The target is a DUF1214 domain-containing protein from the Terrabacteria group, possibly a single domain of it.

Target sequence: MGALLGIYGNSDAEAFYASQQTGPDGQVLDGRRQWVLRFPAGQLPPVSEFWSITMYNLPQRLLVANPINRYSIGDRTQGLKLGADGSLEIYLQHDNPGPAKASNWLPAPAGPFFFVGRLYGPGPSALSGQWQLPALQEHP

Starting nanobody, numbered sequentially along the chain like the target: QVQLQESGGGLVQAGGSLRLSCAASGNTRHILDVGWYRQAPGKEREFVAGIILRITSYADSVKGRFTISRDNAKNTVYLQMNSLKPEDTAVYYCAAQDDLTKETYWGQGTQVTVSS

Structure prediction before any mutation:
Amino acid sequence: MGALLGIYGNSDAEAFYASQQTGPDGQVLDGRRQWVLRFPAGQLPPVSEFWSITMYNLPQRLLVANPINRYSIGDRTQGLKLGADGSLEIYLQHDNPGPAKASNWLPAPAGPFFFVGRLYGPGPSALSGQWQLPALQEHP
Amino acid sequence: QVQLQESGGGLVQAGGSLRLSCAASGNTRHILDVGWYRQAPGKEREFVAGIILRITSYADSVKGRFTISRDNAKNTVYLQMNSLKPEDTAVYYCAAQDDLTKETYWGQGTQVTVSS
Repeated sequence: MGALLGIYGNSDAEAFYASQQTGPDGQVLDGRRQWVLRFPAGQLPPVSEFWSITMYNLPQRLLVANPINRYSIGDRTQGLKLGADGSLEIYLQHDNPGPAKASNWLPAPAGPFFFVGRLYGPGPSALSGQWQLPALQEHP
Repeated sequence: QVQLQESGGGLVQAGGSLRLSCAASGNTRHILDVGWYRQAPGKEREFVAGIILRITSYADSVKGRFTISRDNAKNTVYLQMNSLKPEDTAVYYCAAQDDLTKETYWGQGTQVTVSS
């Protein structure tokens, strides 16, 4: 089994799932630190329907109560901002990243977390692996 | 609608092992999140182990002794319980959440009894 697809691995654009629980150097994803999920211009998740990123705590794997009642963020999120270069940054952290970034904030717990990316109607580049979910990077 | 059926419980001596199964049926297309919970008499139901996609997590009290896994072909999630202690005695439930609707489905539970 090559691709990590949904339960049935259907290639006809049902759904594609990806997740991360460690950073690029194997470090624990902890919401007390500041993380960014960056999609370079032209590298948004390829979908015919929609995509989203959902935050979960560890070890309980539950949705995370937060001040803005945001549990997922994606292409249907009201007010999501692109960078001037067409890139998209999503901030995964417990603390509010400030007013310039708050539209793109996905609140994390004050502790370990993981997230799941969901592509509904995934394009052929996601199914083939040519497109991949970017690794989270820590941002000071 | 999703139905969950637990099996594999029973009576075992301390130090022994059991494997619980949670077989799912119905519209499982968007079931990504499956967990095991347990409830001892007079206590609140507590998290034991869970799996979302390939990410597993465990309560501190069972780490190193219990392993959760899934078999997608059988639509079944397992809990391998090793080095069982009398404190593990409880009714064990599986639960699954539909990712689109956020509805949670519970099984009926299976009794695990660990004798000293």

All structures and binding outcomes here are computed predictions, and none comes from an experiment.

## Variant 1: Asp33Ala and Arg54Thr

The binder's Asp33 (CDR1) becomes alanine and its Arg54 (CDR2) becomes threonine. The baseline, meaning the best design so far, is the starting nanobody, whose position on the target is too uncertain to assign contacts.

Introduce this pair and you get a predicted decline in binding. The variant cannot be placed reliably either, so the loss cannot be traced to either missing charge.

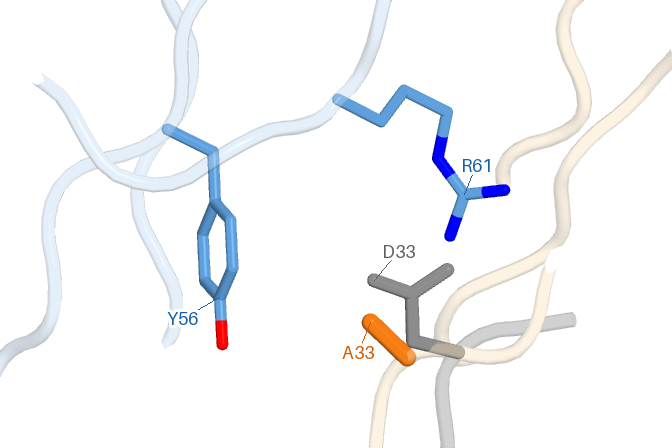
Asp33Ala near target Tyr56 and Arg61, with the old side chain gray, the new one orange and target residues blue. In every panel, a dashed line is a polar contact in that particular model; some don't hold up in repeat predictions, and the text doesn't count them.

## Variant 2: His30Thr and Asp99Pro

These replace binder His30 in CDR1 and Asp99 in CDR3, neither of which has known partners.

The predicted outcome is a loss of affinity, again without a dependable pose. Proline removes a charge and restricts the backbone, which might hurt CDR3, but the threonine could also be responsible.

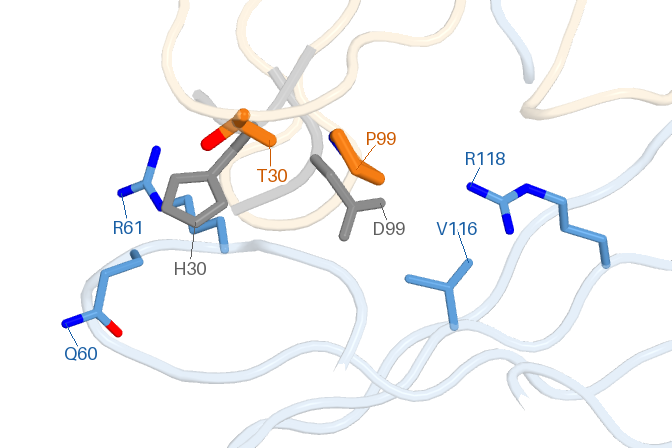
Asp99Pro and His30Thr with target Gln60, Arg61, Val116 and Arg118, the old binder overlaid on the new pose.

## Variant 3: Leu32Ala and Ser57Asp

Binder Leu32 (CDR1) shrinks and Ser57 (CDR2) gains a negative charge. What they originally touch is unresolved.

So, this variant versus the baseline: they are predicted to bind about the same. Contacts do emerge, with Ala32 against target Arg118 and Asp57 lying against target Arg61 in a salt bridge. An acid suits arginine, but the pair brings no net benefit and is not kept.

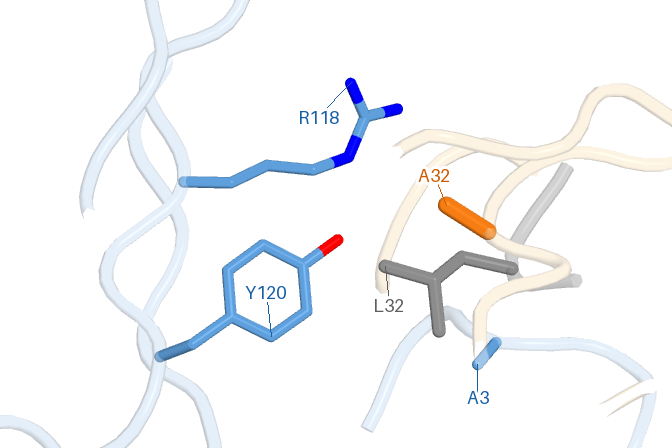
Leu32Ala with target Ala3, Arg118 and Tyr120, the old binder overlaid on the new pose.

## Variant 4: Asp99Gln

Binder Asp99, still without assignable contacts, becomes a longer, neutral glutamine.

The variant is modelled to engage the target less strongly than the baseline, and its placement is unclear. This isolates position 99, and since proline also appeared in a weaker variant, the acid itself may be useful.

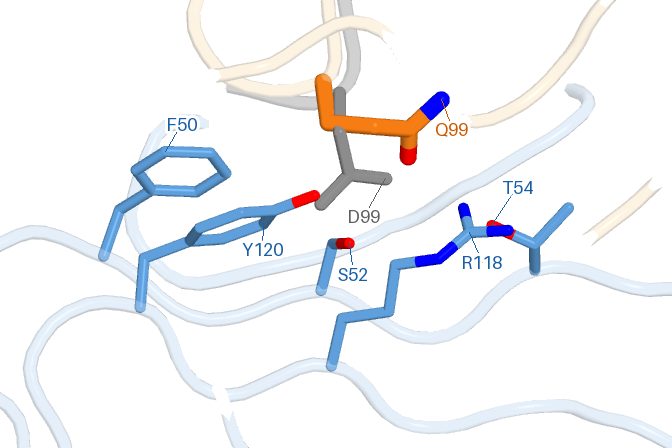
Asp99Gln with target Phe50, Ser52, Thr54, Arg118 and Tyr120, the old binder overlaid on the new pose.

## Variant 5: Arg29Trp and Ile55Gln

The binder's CDR1 trades Arg29 for an aromatic, and CDR2 trades Ile55 for a polar amide. Neither old residue has established contacts.

What happens to predicted binding is that it roughly stays put, so the baseline stands. With no trustworthy pose, two harmless replacements cannot be told from two that cancel.

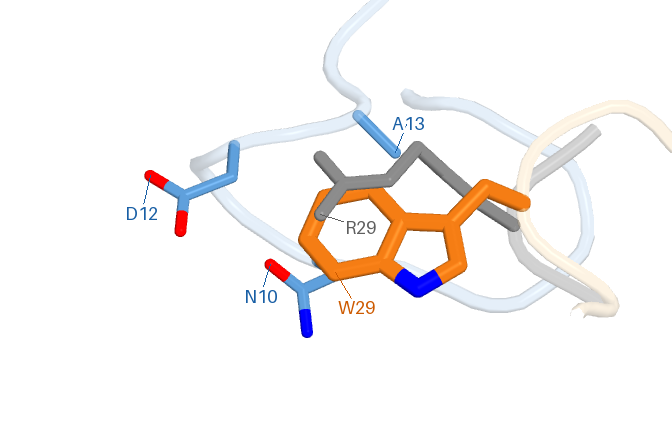
Arg29Trp with target Asn10, Asp12 and Ala13, the old binder overlaid on the new pose.

## Variant 6: Asp33Leu

Binder Asp33, its partners unknown, becomes leucine, which has a similar shape but no charge.

Make this replacement and predicted binding declines. No contacts can be read, but both alanine and leucine here have now accompanied a loss, which suggests that the carboxylate matters.

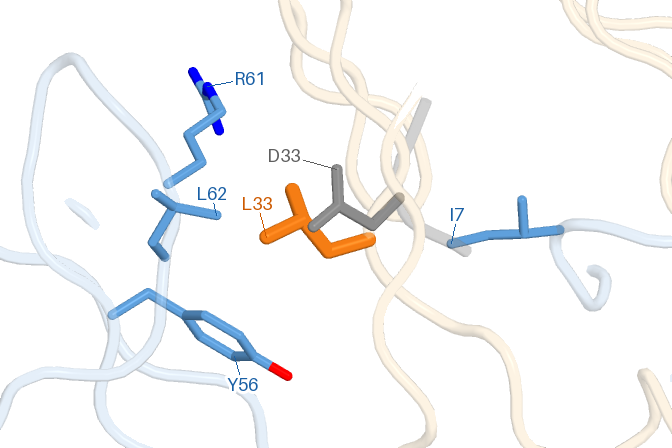
Asp33Leu near target Ile7, Tyr56, Arg61 and Leu62.

## Variant 7: Leu53Ile and Asp99Gln

Binder Leu53 in CDR2 becomes its isomer, alongside Asp99Gln in CDR3. Neither original residue can be placed on the target.

The computed result is a loss of affinity, with the pose still unresolved. Asp99Gln is unfavorable alone, so this says little about Ile53 except that it offers no rescue.

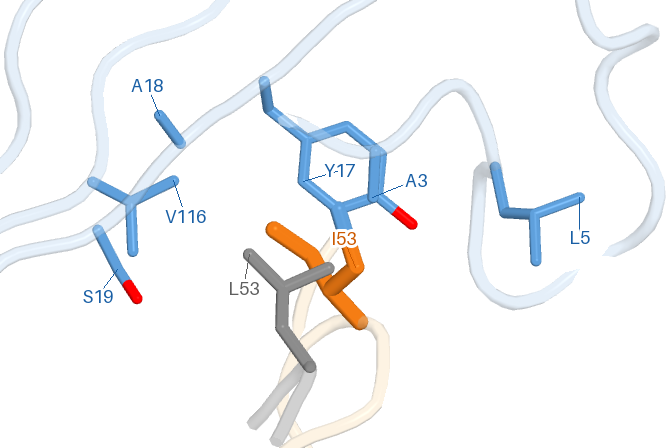
Leu53Ile near target Ala3, Leu5, Tyr17, Ala18, Ser19 and Val116.

## Variant 8: Tyr58Gln

Binder Tyr58, at the end of CDR2 and without known contacts, loses its ring.

Set against the baseline, the variant is expected to bind about equally, and it is not adopted. The ring may contribute little, though the uncertain pose makes that tentative.

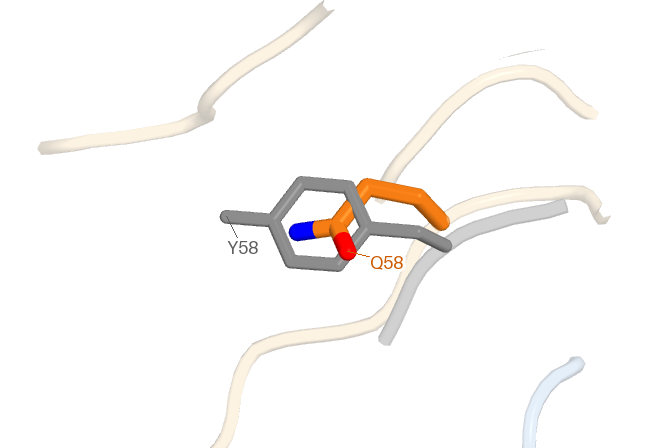
Tyr58Gln, with no target residue close enough to be drawn.

## Variant 9: Ile52Ala

Binder Ile52 in CDR2, also without defined partners, is trimmed to a methyl group.

This variant is predicted to engage the target more strongly, and it becomes the baseline. It takes up a defined pose, with Ala52 resting against target Phe114. Possibly isoleucine, which branches right next to the backbone, is an awkward shape for this surface.

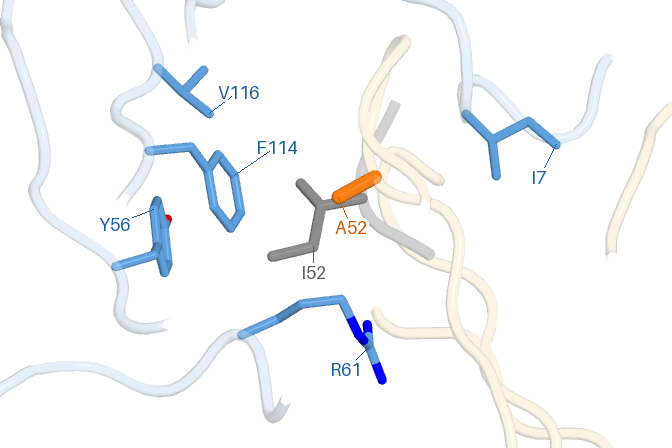
Ile52Ala near target Ile7, Tyr56, Arg61, Phe114 and Val116.

## Variant 10: Gly35Ser

In the Ile52Ala baseline, binder Gly35 (CDR1) just grazes target Arg61. Serine gives it a small polar side chain.

Predicted binding goes down sharply, and the defined pose disappears. The likely reason is space: even a serine may crowd Arg61 or the neighboring binder residues.

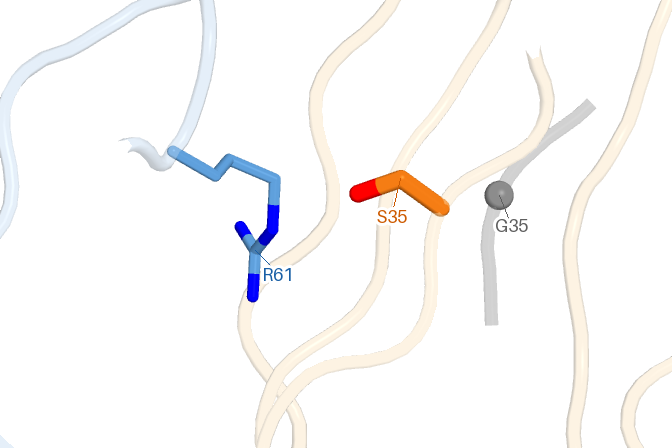
Gly35Ser beside target Arg61.

## Variant 11: Arg29Asn and Ser57Gln

Binder Arg29 forms a salt bridge with target Asp12. Binder Ser57 sits against target Pro59 and hydrogen-bonds to its backbone.

Introduce both amides and you get a large predicted decline, with no reliable placement. Asparagine cannot make the salt bridge, and glutamine may be too long for serine's close hydrogen bond. Either could account for the loss.

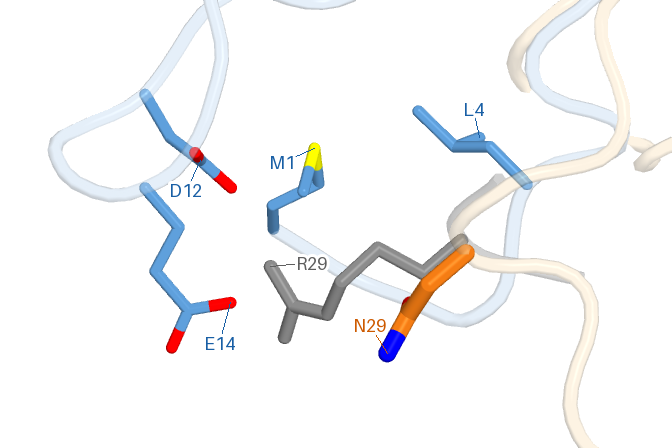
Arg29Asn with target Met1, Leu4, Asp12 and Glu14, the variant overlaid on the earlier pose.

## Variant 12: Leu32Phe

Binder Leu32 lies against target Tyr17, and phenylalanine puts a ring in its place.

The predicted outcome is a large loss of affinity, and the pose becomes uncertain. Two aromatics can pair well, but this one probably lacks room. That fits the tolerance of the smaller alanine in variant 3, although that came with a second replacement on a different baseline.

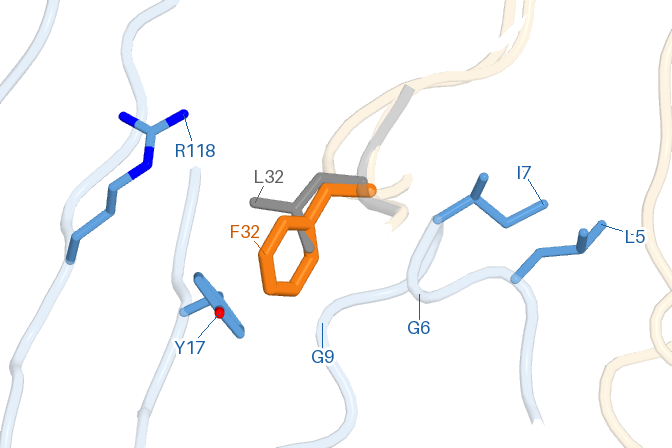
Leu32Phe with target Leu5, Gly6, Ile7, Gly9, Tyr17 and Arg118, the variant overlaid on the earlier pose.

## Variant 13: Thr28Ile and Val34Tyr

Both are in the binder's CDR1, where Thr28 brushes target Ala3 and Leu4, and Val34 sits against target Ile7.

Compared with the baseline, the variant is predicted to bind far more weakly, and it loses the defined pose. Tyrosine may overfill valine's space, but Thr28Ile also removes a hydroxyl, and the effects cannot be separated.

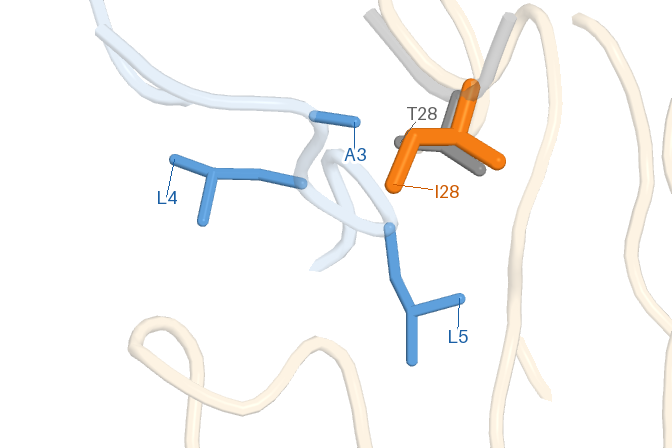
Thr28Ile with target Ala3, Leu4 and Leu5, the variant overlaid on the earlier pose.

## Variant 14: Leu100Arg

Binder Leu100 in CDR3 rests against target Tyr120. The replacement is longer and positively charged.

The variant is modelled to engage the target more strongly, so Arg100 joins Ala52 in the baseline. It makes only light contact with target Glu14, Ala15 and Tyr120, while binder Leu53 picks up target Leu4. Attraction to Glu14 is a plausible reason, though no salt bridge appears in this model.

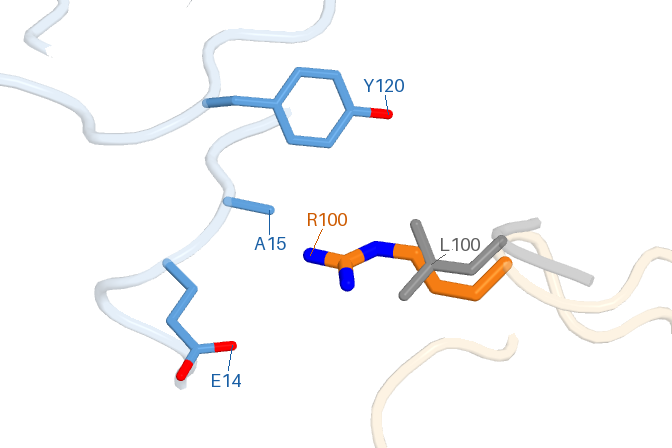
Leu100Arg near target Glu14, Ala15 and Tyr120.

## Variant 15: Ala52Phe and Arg54Lys

In the binder's CDR2, Ala52 touches target Phe114 and Arg54 lies against target Leu4.

Predicted binding goes up by a large margin, and both replacements enter the baseline. Phe52 nestles against target Tyr56, Arg61, Phe114 and Val116, while Lys54 only skims target Ser19. The pose shifts, so binder Leu53 leaves target Leu4 and binder Asn75 leaves target Tyr8.

A flat ring suits these aromatic, aliphatic and arginine side chains. Since alanine outperformed isoleucine here, shape probably matters more than bulk alone. Phe52 is the likelier contributor, but neither replacement is tested separately.

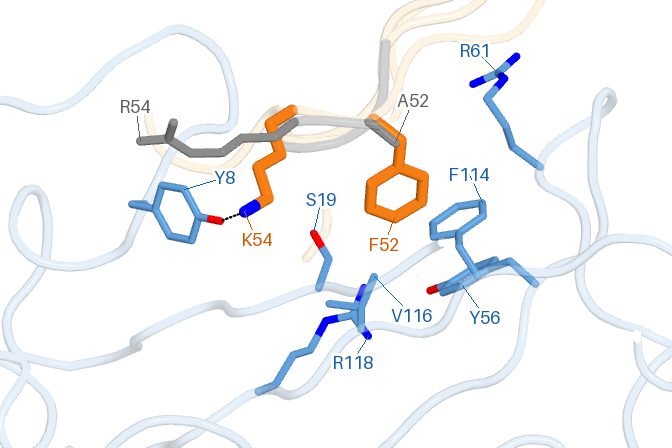
Ala52Phe and Arg54Lys near target Tyr8, Ser19, Tyr56, Arg61, Phe114, Val116 and Arg118.

## Variant 16: Leu53Trp

In the shifted pose, binder Leu53 sits against target Tyr17 and Val116.

Put tryptophan there and you get a predicted decline, so leucine stays. Trp53 keeps Tyr17 and reaches target Gly9, Ala18 and Ser19, but gives up Val116. Binder Arg29 also gains a salt bridge with target Asp12. The wider contact apparently does not make up for leucine's fit against Val116.

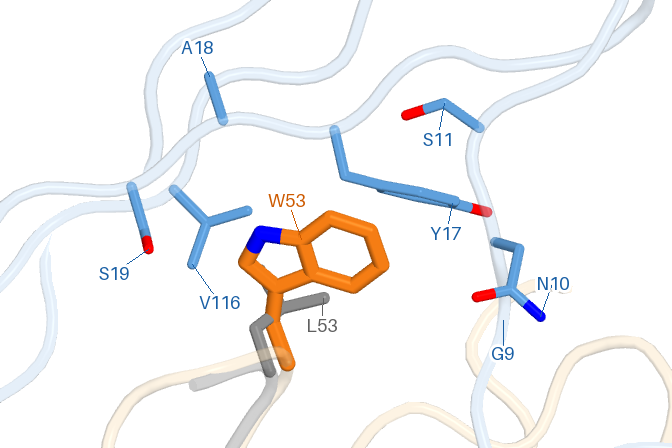
Leu53Trp near target Gly9, Asn10, Ser11, Tyr17, Ala18, Ser19 and Val116.

## Variant 17: Gly50Glu

Binder Gly50 in CDR2 lightly touches target Arg61, and glutamate places a negative charge there.

The predicted outcome is a large loss of affinity, and the baseline holds. Glu50 does lie against Arg61 and form a salt bridge. Binder Arg29 also gains close contact and a salt bridge with target Asp12, and binder His30 gains a hydrogen bond to target Tyr17.

However, Arg61 loses its salt bridge with binder Asp33 and its hydrogen bond with binder Tyr37, and binder Phe47 comes off target Pro59. The new acid seems to displace a better arrangement around an arginine that already had partners.

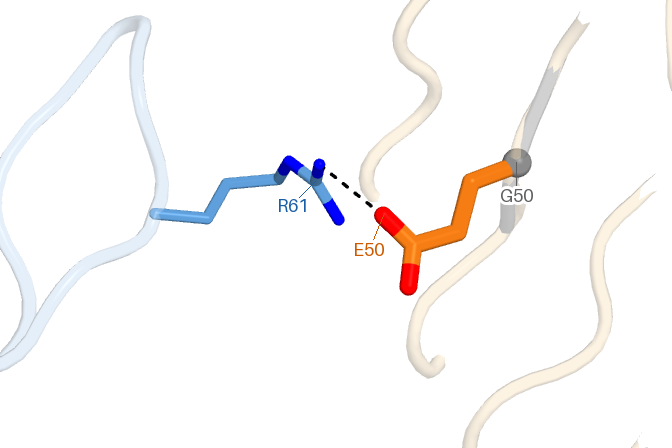
Gly50Glu with target Arg61, the old binder overlaid on the new pose.

## The resulting design

The best design is variant 15, which differs from the start by Ile52Phe, Arg54Lys and Leu100Arg. It is predicted to bind far better, with a confidently modelled interface.

Its sequence is: QVQLQESGGGLVQAGGSLRLSCAASGNTRHILDVGWYRQAPGKEREFVAGIFLKITSYADSVKGRFTISRDNAKNTVYLQMNSLKPEDTAVYYCAAQDDRTKETYWGQGTQVTVSS

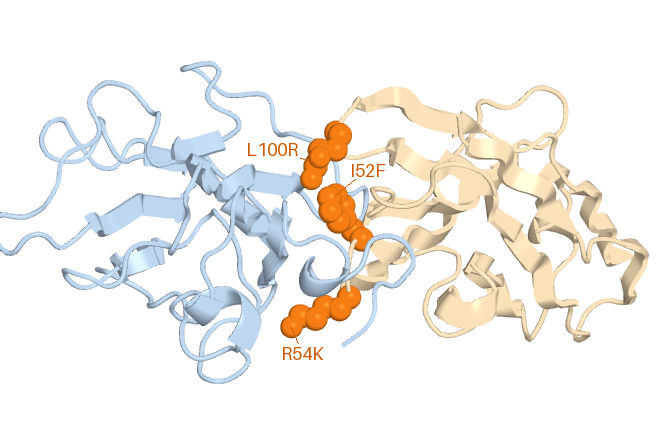
The whole complex, with the target pale blue, the binder pale orange and side chains that differ from the start as orange spheres.

## What this target wants

The predictions favor a hydrophobic CDR2 against the target's strands. Binder position 52 does best with phenylalanine (tested together with Lys54), which meets target Tyr56, Arg61, Phe114 and Val116. Beside it, binder Leu53 covers target Tyr17 and Val116, and binder Ile55 meets target Gln21 and Phe114. From CDR1, Leu32 also covers Tyr17.

The target loop holding Pro59 and Arg61 calls for precise partners. Binder Asp33 and framework Tyr37 hold Arg61 by a salt bridge and a hydrogen bond. Framework Phe47 and CDR2 Ser57 lie against Pro59, with the serine bonding to its backbone.

In CDR3, the models favor an acid at 99 and arginine at 100, which in the final pose form salt bridges with target Arg118 and Glu14 respectively. Binder Lys102 sits near the like-charged Arg118, a possible liability that remains untested.

The predictions argue against removing the acids at binder positions 33 and 99, putting large rings at 32 or 53, and adding side chains at Gly35 or Gly50, which both border target Arg61. A new contact, even a salt bridge, is a poor trade if it disrupts the ones already there.